Q: The target is a bacterial nucleotidyltransferase, and the binder is an 83-residue minibinder.

Target sequence: MPALQADEIFACLGRHKVSYVVIGGLAAVLHGSPLPTLDVDICPSREPGNLEGLAAALREMDARIRTPDSPEGLRFACDAQFLGSLRLVNLVTRFGDLDVAFEPSGTTGFSDLEPRAVVMTIKEMELRVAALGDLIRSKEAASRPKDQRSLPLLRLLLEEVEKRRREPCS

Starting binder: NDSEEELENKERKFRLDVKALKHRDEVIEQVKSMSPEQKKFYLKRLLRDIDIFKRLEENGLDDDEEYKEAREFILELIKLLEQ

Modelled complex:
Amino acid sequence: MPALQADEIFACLGRHKVSYVVIGGLAAVLHGSPLPTLDVDICPSREPGNLEGLAAALREMDARIRTPDSPEGLRFACDAQFLGSLRLVNLVTRFGDLDVAFEPSGTTGFSDLEPRAVVMTIKEMELRVAALGDLIRSKEAASRPKDQRSLPLLRLLLEEVEKRRREPCS
Amino acid sequence: NDSEEELENKERKFRLDVKALKHRDEVIEQVKSMSPEQKKFYLKRLLRDIDIFKRLEENGLDDDEEYKEAREFILELIKLLEQ
């Protein structure tokens, strides 16, 4: 079973200068969640130049639309115009599953998330990671059964992060 | 000789590998090649993971098989780091 190569996904997005915020389970991991995640979730900017860069990155990763009925994914016209028409697309790439959410539940997208995003460095790459408060806000708005199961963990993580902020030397 | 920030950045990469489901054997080999300084720092972070699992258990939120598998792997890594 192929492993998720999240760093390769981030590296490819970086080569194409894509602006995005990391969200979802991987964002929780970067905030300290002990649970594994099976995909990368991002919220990219809808700026036209950014959509061009995103499309180029997705083509480089051989991105295909992920559906239950097609294990290898569906080919699609991966360009800025198609991407600009979407709110959400679930993809499979040669580096693993990638979900692109232009408007995560409970948010208005990149411009909503980016101002509070935490910048984290991984392998000399700077990533903008959604704030825990925004991850919680989005999960609360989605209200799916799996989101309700993940909220207690996210709230515990927020408590830990806020505790460390009040006690920075220990 | 790593600064605390350098250790934190390297630990973030390790955390990504562990939690983004990189092949278990690759993660285990990374642990075996770590310096004593890295082992000490990463052990501290993995013990935080165990504390989070304990708090989830105290709130009745630990019955998911995925949580049990994740905890078992983290305990395995802790044992390796303590060697």

Where does the binder sit?

A: It straddles the target's P34–T37 loop. Binder helix 1 meets target L26, V29 and M120–K123, helix 3 lies along the target helix bearing L153 and L156, and helix 4 touches the loop. All structures and binding changes here are computed, with no measurement to confirm them. Each design is built on, and compared with, the best so far, called the incumbent.

Q: What does L16->Q/R48->K/I52->L do? Binder L16 touches target L26 and I122, R48 lies against target R164, and I52 meets target P34.

A: Predicted affinity falls sharply. Q16 loses target L26 and K48 stays near the like-charged target R164, although L52 adds target L153 and L156. A polar amide probably suits the greasy patch at binder position 16 poorly, but that replacement is not isolated.

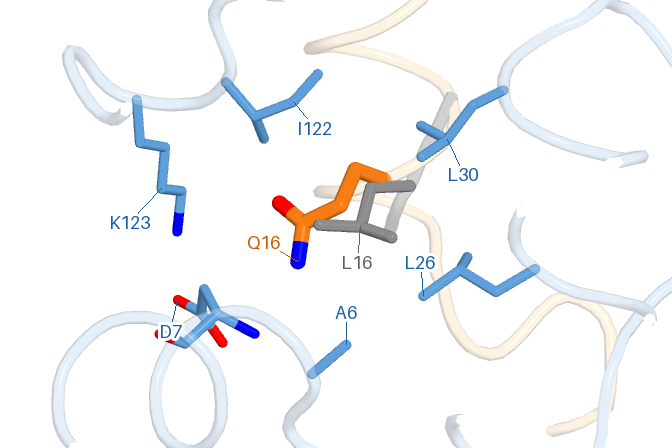
L16->Q near target L26 and I122, with the old side chain gray, the new one orange and target residues blue. Dashes in these pictures mark polar contacts in a single prediction; a bond that most other predictions lack is treated as absent in the text.

Q: And L16->A/K22->N/R48->F? The additional position, binder loop residue K22, grazes target A3.

A: This design ranks lower. F48 rests on target L157, E160 and R164, and N22 on target A3, but A16 hardly reaches target L26. Losing leucine's bulk may outweigh those gains.

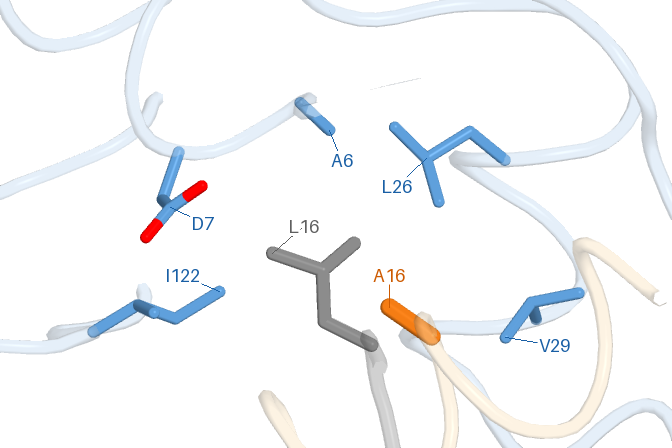
L16->A beside target L26, V29 and I122.

Q: Binder A20 sits against target L4. What about A20->Y/K22->Y?

A: Computed binding goes down. Y22 finds target L38, but Y20 has no stable partner, and the backbone hydrogen bond between binder K19 and target T37 disappears. A ring may be too large for alanine's place.

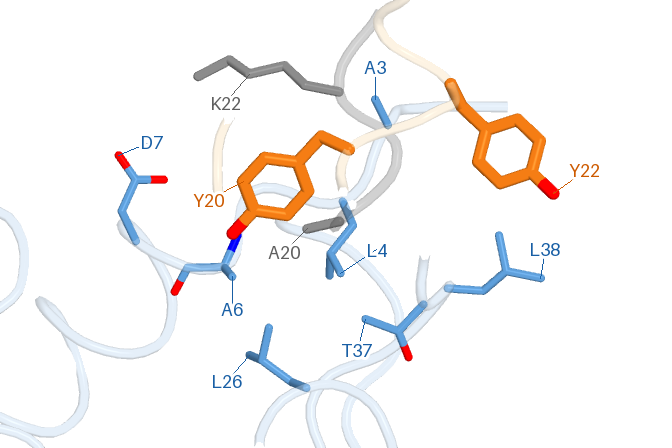
A20->Y/K22->Y with target L4, T37 and L38.

Q: How does V18->F/L21->Q/L61->E fare? Binder V18 has no lasting contact, L21 touches target P36 and L38, and L61 touches target P152.

A: Predicted affinity rises, making this the incumbent. Q21 lies against target Q5, A6 and D7, hydrogen bonding to the backbone of the latter two and to the D7 side chain. F18 stays off the target, and E61 keeps target P152. The amide's new bonds are a plausible cause, though all three replacements carry forward together.

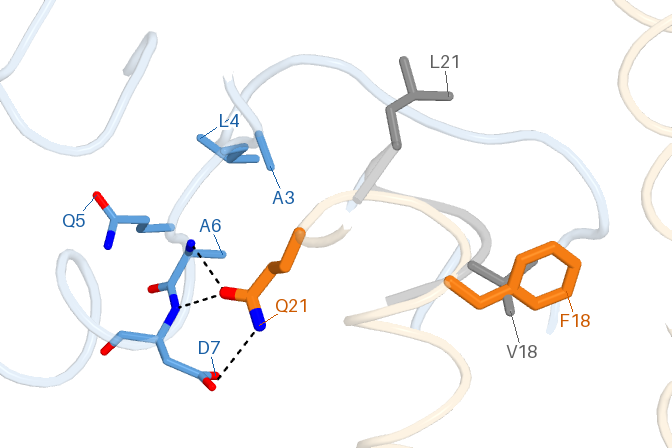
L21->Q/V18->F near target Q5, A6 and D7, with the old binder laid onto the new pose.

Q: What about L56->K/E61->R? Binder L56, in helix 3, nestles against target P152, L153 and L156, and binder E61 shares that proline.

A: The design ranks far lower, and no reliable pose emerges. Placing a charge in this hydrophobic patch is probably costly, and the charge reversal at binder position 61 may contribute.

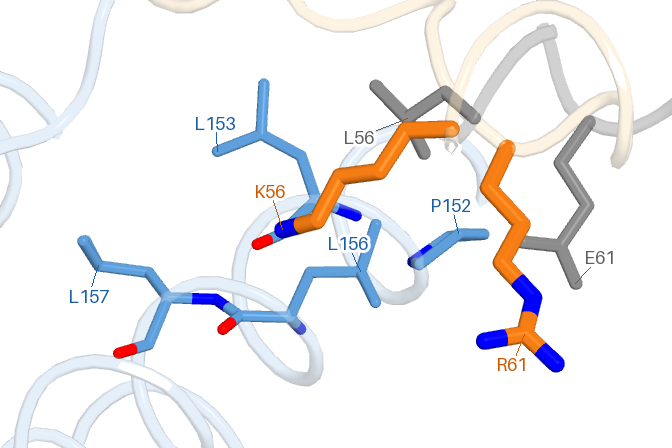
L56->K/E61->R laid onto the earlier pose, near target P152, L153 and L156.

Q: And A20->N/D49->Y? Binder A20 now only brushes target residues such as L4 and T37, while binder D49 rests on target P34.

A: Computed binding goes down steeply. N20 holds no contact and Y49 keeps target P34, but the binder shifts, separating its L16 from target L26. Either larger side chain could be disturbing the fit.

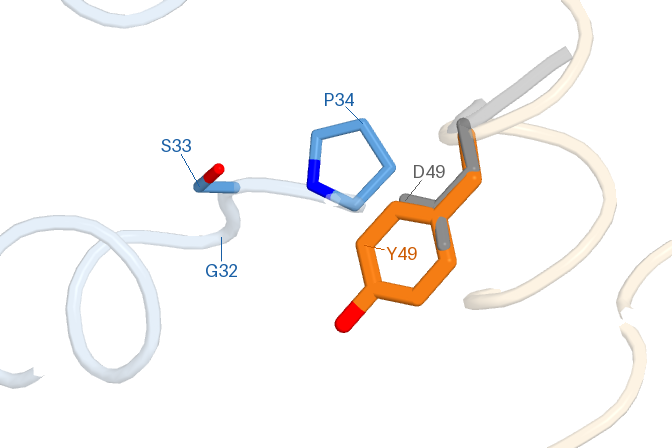
D49->Y beside target G32, S33 and P34.

Q: What follows from E4->N/K19->W? Binder E4 skims the target's C-terminus. Binder K19 touches target V29, P34 and P36, and hydrogen bonds to the target backbone at P34 and T37.

A: Predicted affinity decreases. N4 remains peripheral, while W19 keeps the bond to target T37 but loses target P34 altogether. The broad indole may fit this loop less well than a slimmer chain.

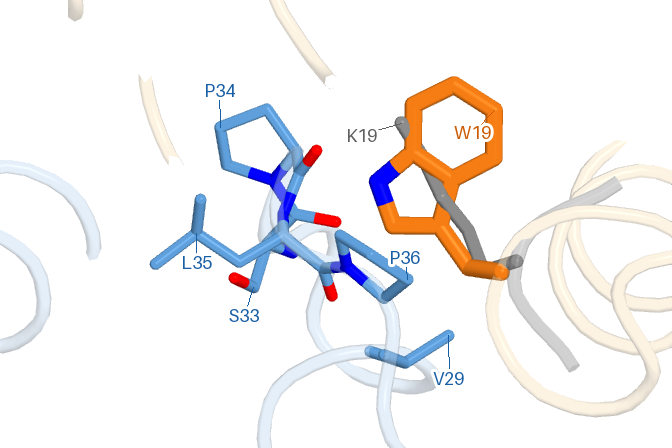
K19->W with target V29, P34 and P36.

Q: Binder F53 covers target P34 and L35, near binder L56 on its hydrophobic patch. How does K22->V/F53->A/L56->Y do?

A: It ranks much lower. V22 and A53 make no lasting contact, and Y56 retains only target L153. Thinning two neighboring hydrophobic contacts at once is the likely cost.

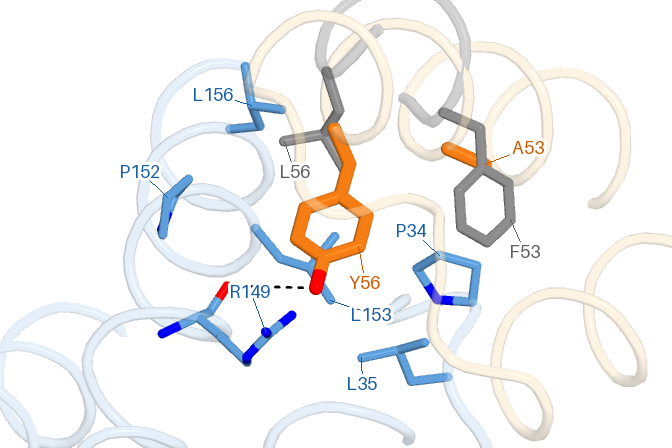
L56->Y/F53->A near target P34, L35 and L153.

Q: And L56->I/D62->K/A70->V? Binder D62 has no regular partner, and binder A70 lightly touches target P34–P36.

A: There is a large fall in predicted affinity. V70 meets target P36 and K62 stays free, but I56 loses target P152 and L156. Isoleucine branches closer to the backbone than leucine, so shape may matter here as well as hydrophobicity.

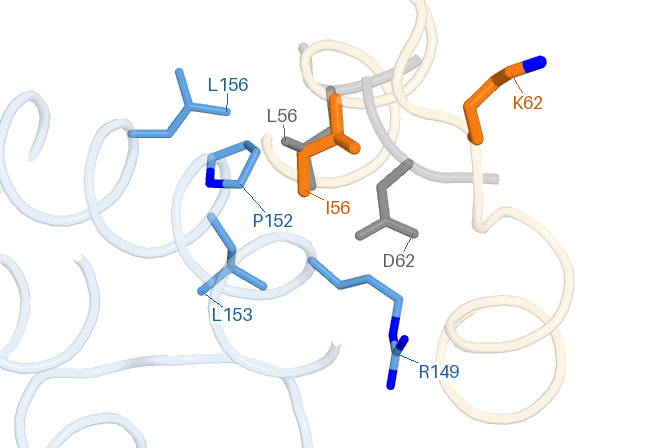
L56->I/D62->K with target P152, L153 and L156.

Q: What about N9->H/K19->F/F53->G? Binder N9 grazes target T121, and the other two hold the target loop around P34.

A: Computed binding goes far down, leaving no dependable pose. Glycine removes an aromatic contact and tends to destabilize helices, a possible cause that cannot be separated from the other replacements.

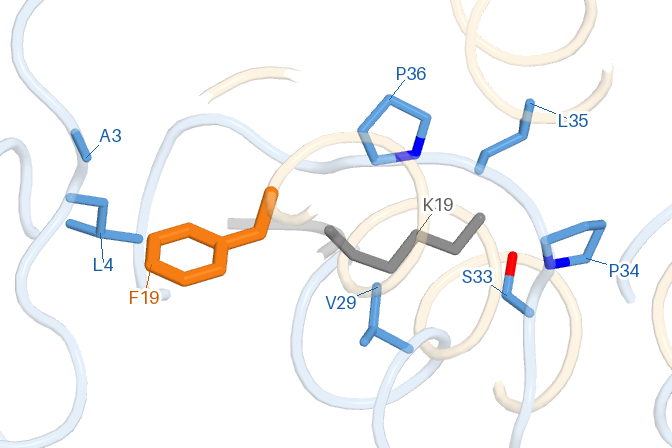
K19->F laid onto the earlier pose, beside target V29, P34 and P36.

Q: And K19->L/K22->L, replacing the lysines at the target loop and near target A3?

A: Predicted affinity increases, and this becomes the incumbent. L19 touches target V29, P34, P36 and now L35, preserving the backbone bond to target T37. L22 has no stable contact. Binder R15 gains backbone partners in target G32 and S33, while binder Q21 loses its bond to the target D7 side chain. Leucine plausibly matches this largely nonpolar loop without a ring's bulk.

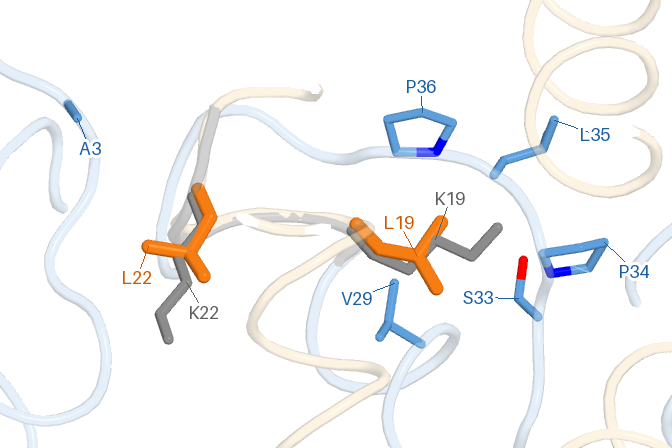
K19->L/K22->L near target A3, V29 and P34–P36.

Q: How about L19->F/I52->E/L56->M? Both binder leucines sit on nonpolar patches, and I52 now just brushes target L153, L156 and L157.

A: The design ranks far lower, with no trustworthy pose. A carboxylate facing leucines seems unfavorable, and reshaping both leucine contacts may add to the cost.

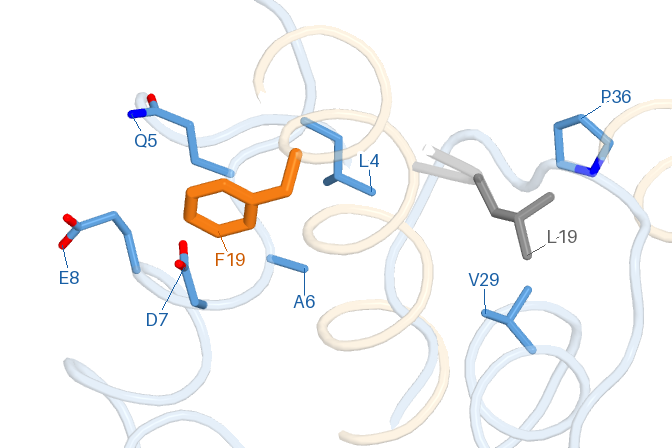
L19->F laid onto the earlier pose, near target V29 and P36.

Q: What does N9->Y/F53->Y/Y67->F do? Binder N9 touches target T121, and F53 covers target P34 and L35. Binder Y67, in helix 4, touches target L35 and hydrogen bonds to the target R149 backbone.

A: Predicted affinity falls. All three keep their packing partners, and Y53 adds a bond to the target P34 backbone, but F67 cannot bond to target R149. Binder R12 and R15 also each lose a hydrogen bond, so the losses may outweigh the gain.

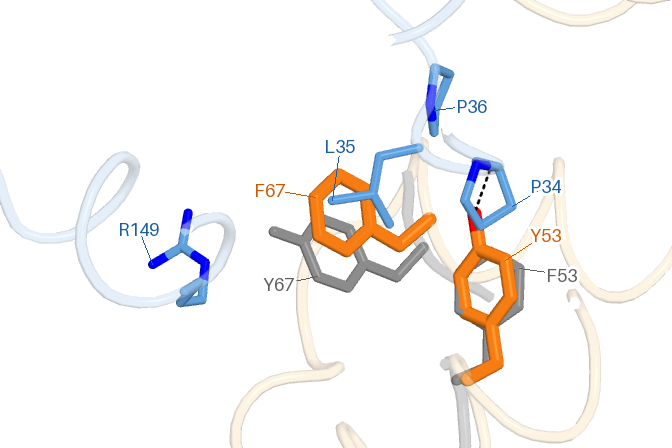
Y67->F/F53->Y near target P34, L35 and R149, with the old binder laid onto the new pose.

Q: And K13->E/A20->S/R55->Y? Binder K13 meets target K123, A20 grazes target T37, and R55 lies on target L156 with a salt bridge to target E159.

A: Computed binding is essentially unchanged, so the incumbent stays. E13 and S20 hydrogen bond to the target backbone at K123 and T37, respectively, while Y55 keeps target L156 without the salt bridge. Gains and losses appear to cancel.

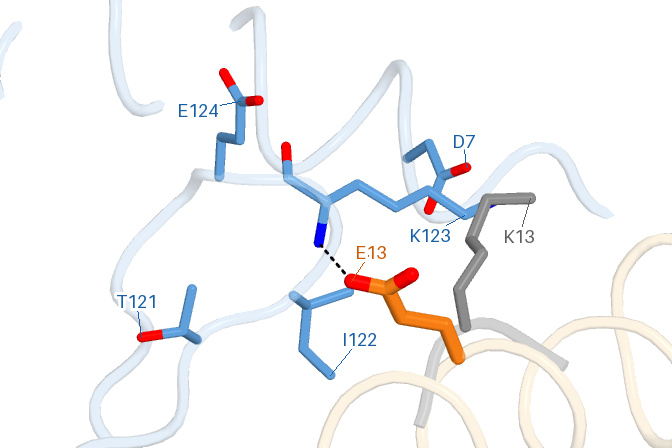
K13->E beside target I122 and K123.

Q: What about R15->K/E66->R/Y67->H? Binder R15 bonds to target G32 and S33, E66 skims target L35 and P36, and Y67 holds target L35 and R149.

A: Predicted affinity decreases greatly. The binder moves, and although R66 meets target L35, K15 and H67 make only glancing contacts. Losing hydrogen bonds from two helices together may loosen the fit.

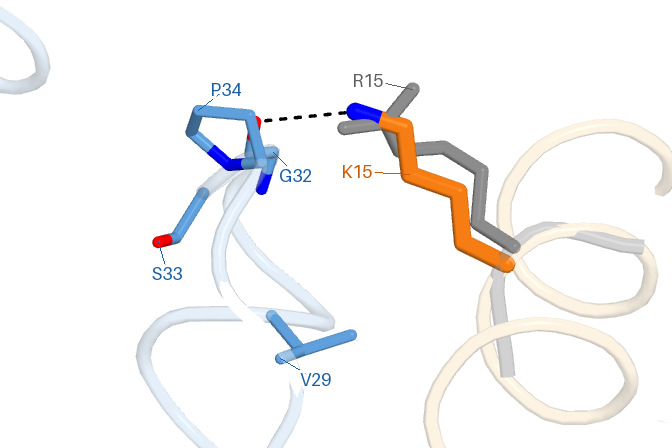
R15->K with target V29, G32 and S33.

Q: And R15->S/I52->L/N59->R? Binder R15 has those same bonds, I52 only skims the target's leucines, and N59 has no lasting contact.

A: This design ranks higher and becomes the incumbent. S15 gives up the bonds, but L52 settles against target P34 and L153, and R59 lies on target L156 with a salt bridge to target E159. The helix 3 gains probably outweigh that loss. Since I52->L also appears in a much lower-ranked design, it guarantees nothing alone.

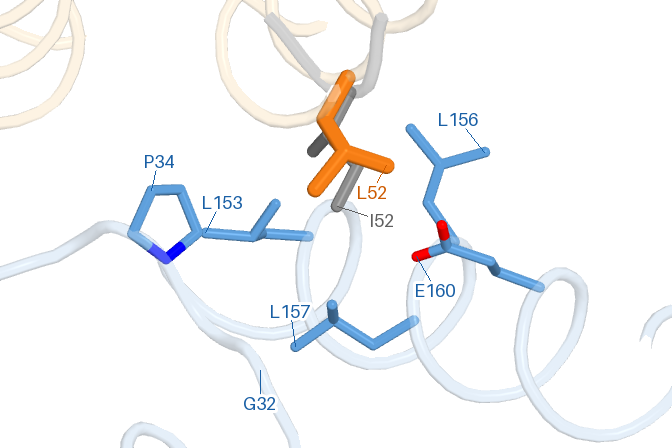
I52->L near target P34, L153 and L156.

Q: How does F14->Y/D17->P/D49->H fare? Binder F14 is off the interface, D17 forms a salt bridge with target K123, and D49 rests on target P34.

A: Computed binding goes down sharply. Y14 stays free and H49 adds a bond to the target G32 backbone, but the salt bridge vanishes and binder L16 leaves target L26. Proline may distort helix 1 as well as removing the charge.

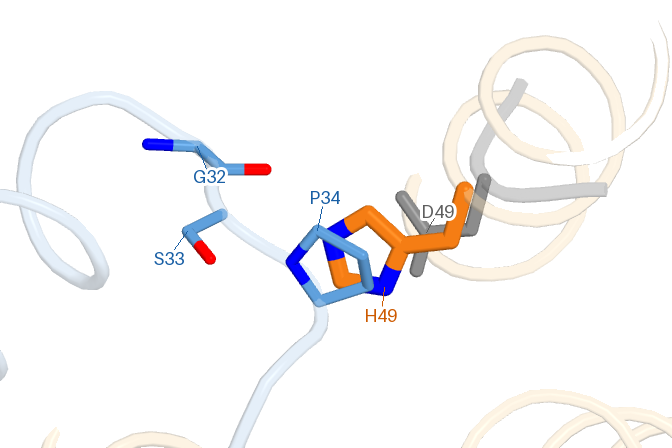
D49->H beside target G32, S33 and P34.

Q: What about L16->Q/R48->K/R55->E? Binder L16 touches target L26, R48 now pairs with target E160 and bonds to the target G32 backbone, and R55 lies on target L156.

A: Predicted affinity falls a long way. Q16 trades target L26 for target M120 and I122, while K48 loses both polar links and remains near target R164. E55 keeps target L156 but brings negative charge toward an acidic stretch. Each could contribute.

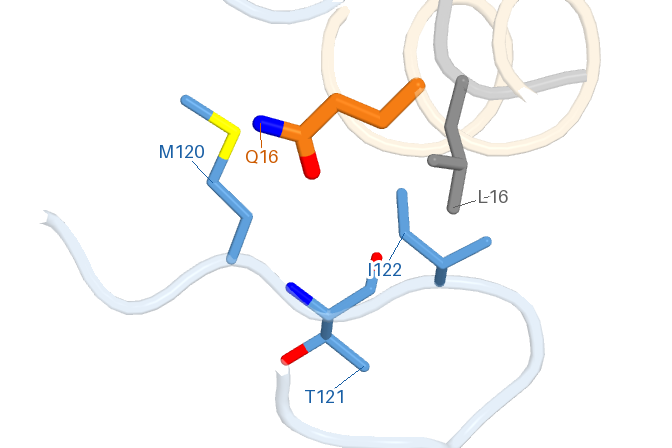
L16->Q near target M120, T121 and I122, with the old binder laid onto the new pose.

Q: Which design is best overall?

A: It is the one combining V18->F/L21->Q/L61->E, K19->L/K22->L and R15->S/I52->L/N59->R. It ranks far higher than the start, and its interface is predicted with confidence.

Final binder: NDSEEELENKERKFSLDFLAQLHRDEVIEQVKSMSPEQKKFYLKRLLRDIDLFKRLEERGEDDDEEYKEAREFILELIKLLEQ

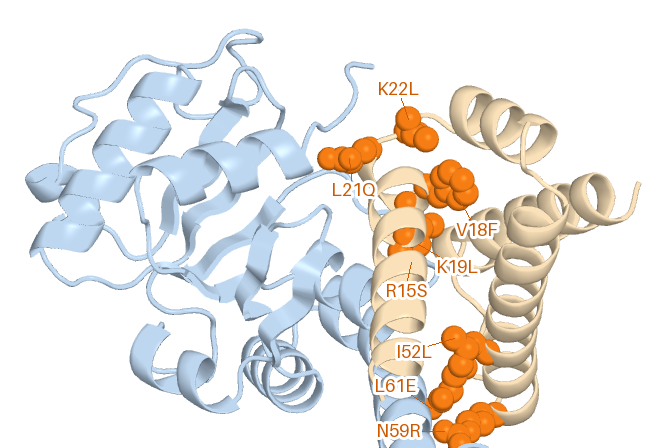
The final complex, with the target pale blue, the binder pale orange and side chains that differ from the start as orange spheres.

Q: What does this target want from a binder?

A: The predictions favor a hydrophobic center with polar edges, though grouped replacements make each position's role an inference. The center uses binder leucines: L16 on target L26, L19 on target V29 and the loop prolines, L52 between target P34 and L153, and L56 on target P152, L153 and L156. Binder aromatics F53 and Y67 cover target L35, with the tyrosine also bonding to the target R149 backbone.

At the edges, the predictions favor an amide at binder position 21 for the target A6–D7 backbone, arginines at binder 48 and 59 for target E160 and E159, and an acid at binder 17 for target K123. In the binder, they argue against small or polar residues at 16, rings at 19, 20 or 49, stripping the ring from 53, replacing leucine at 56, and proline within helix 1.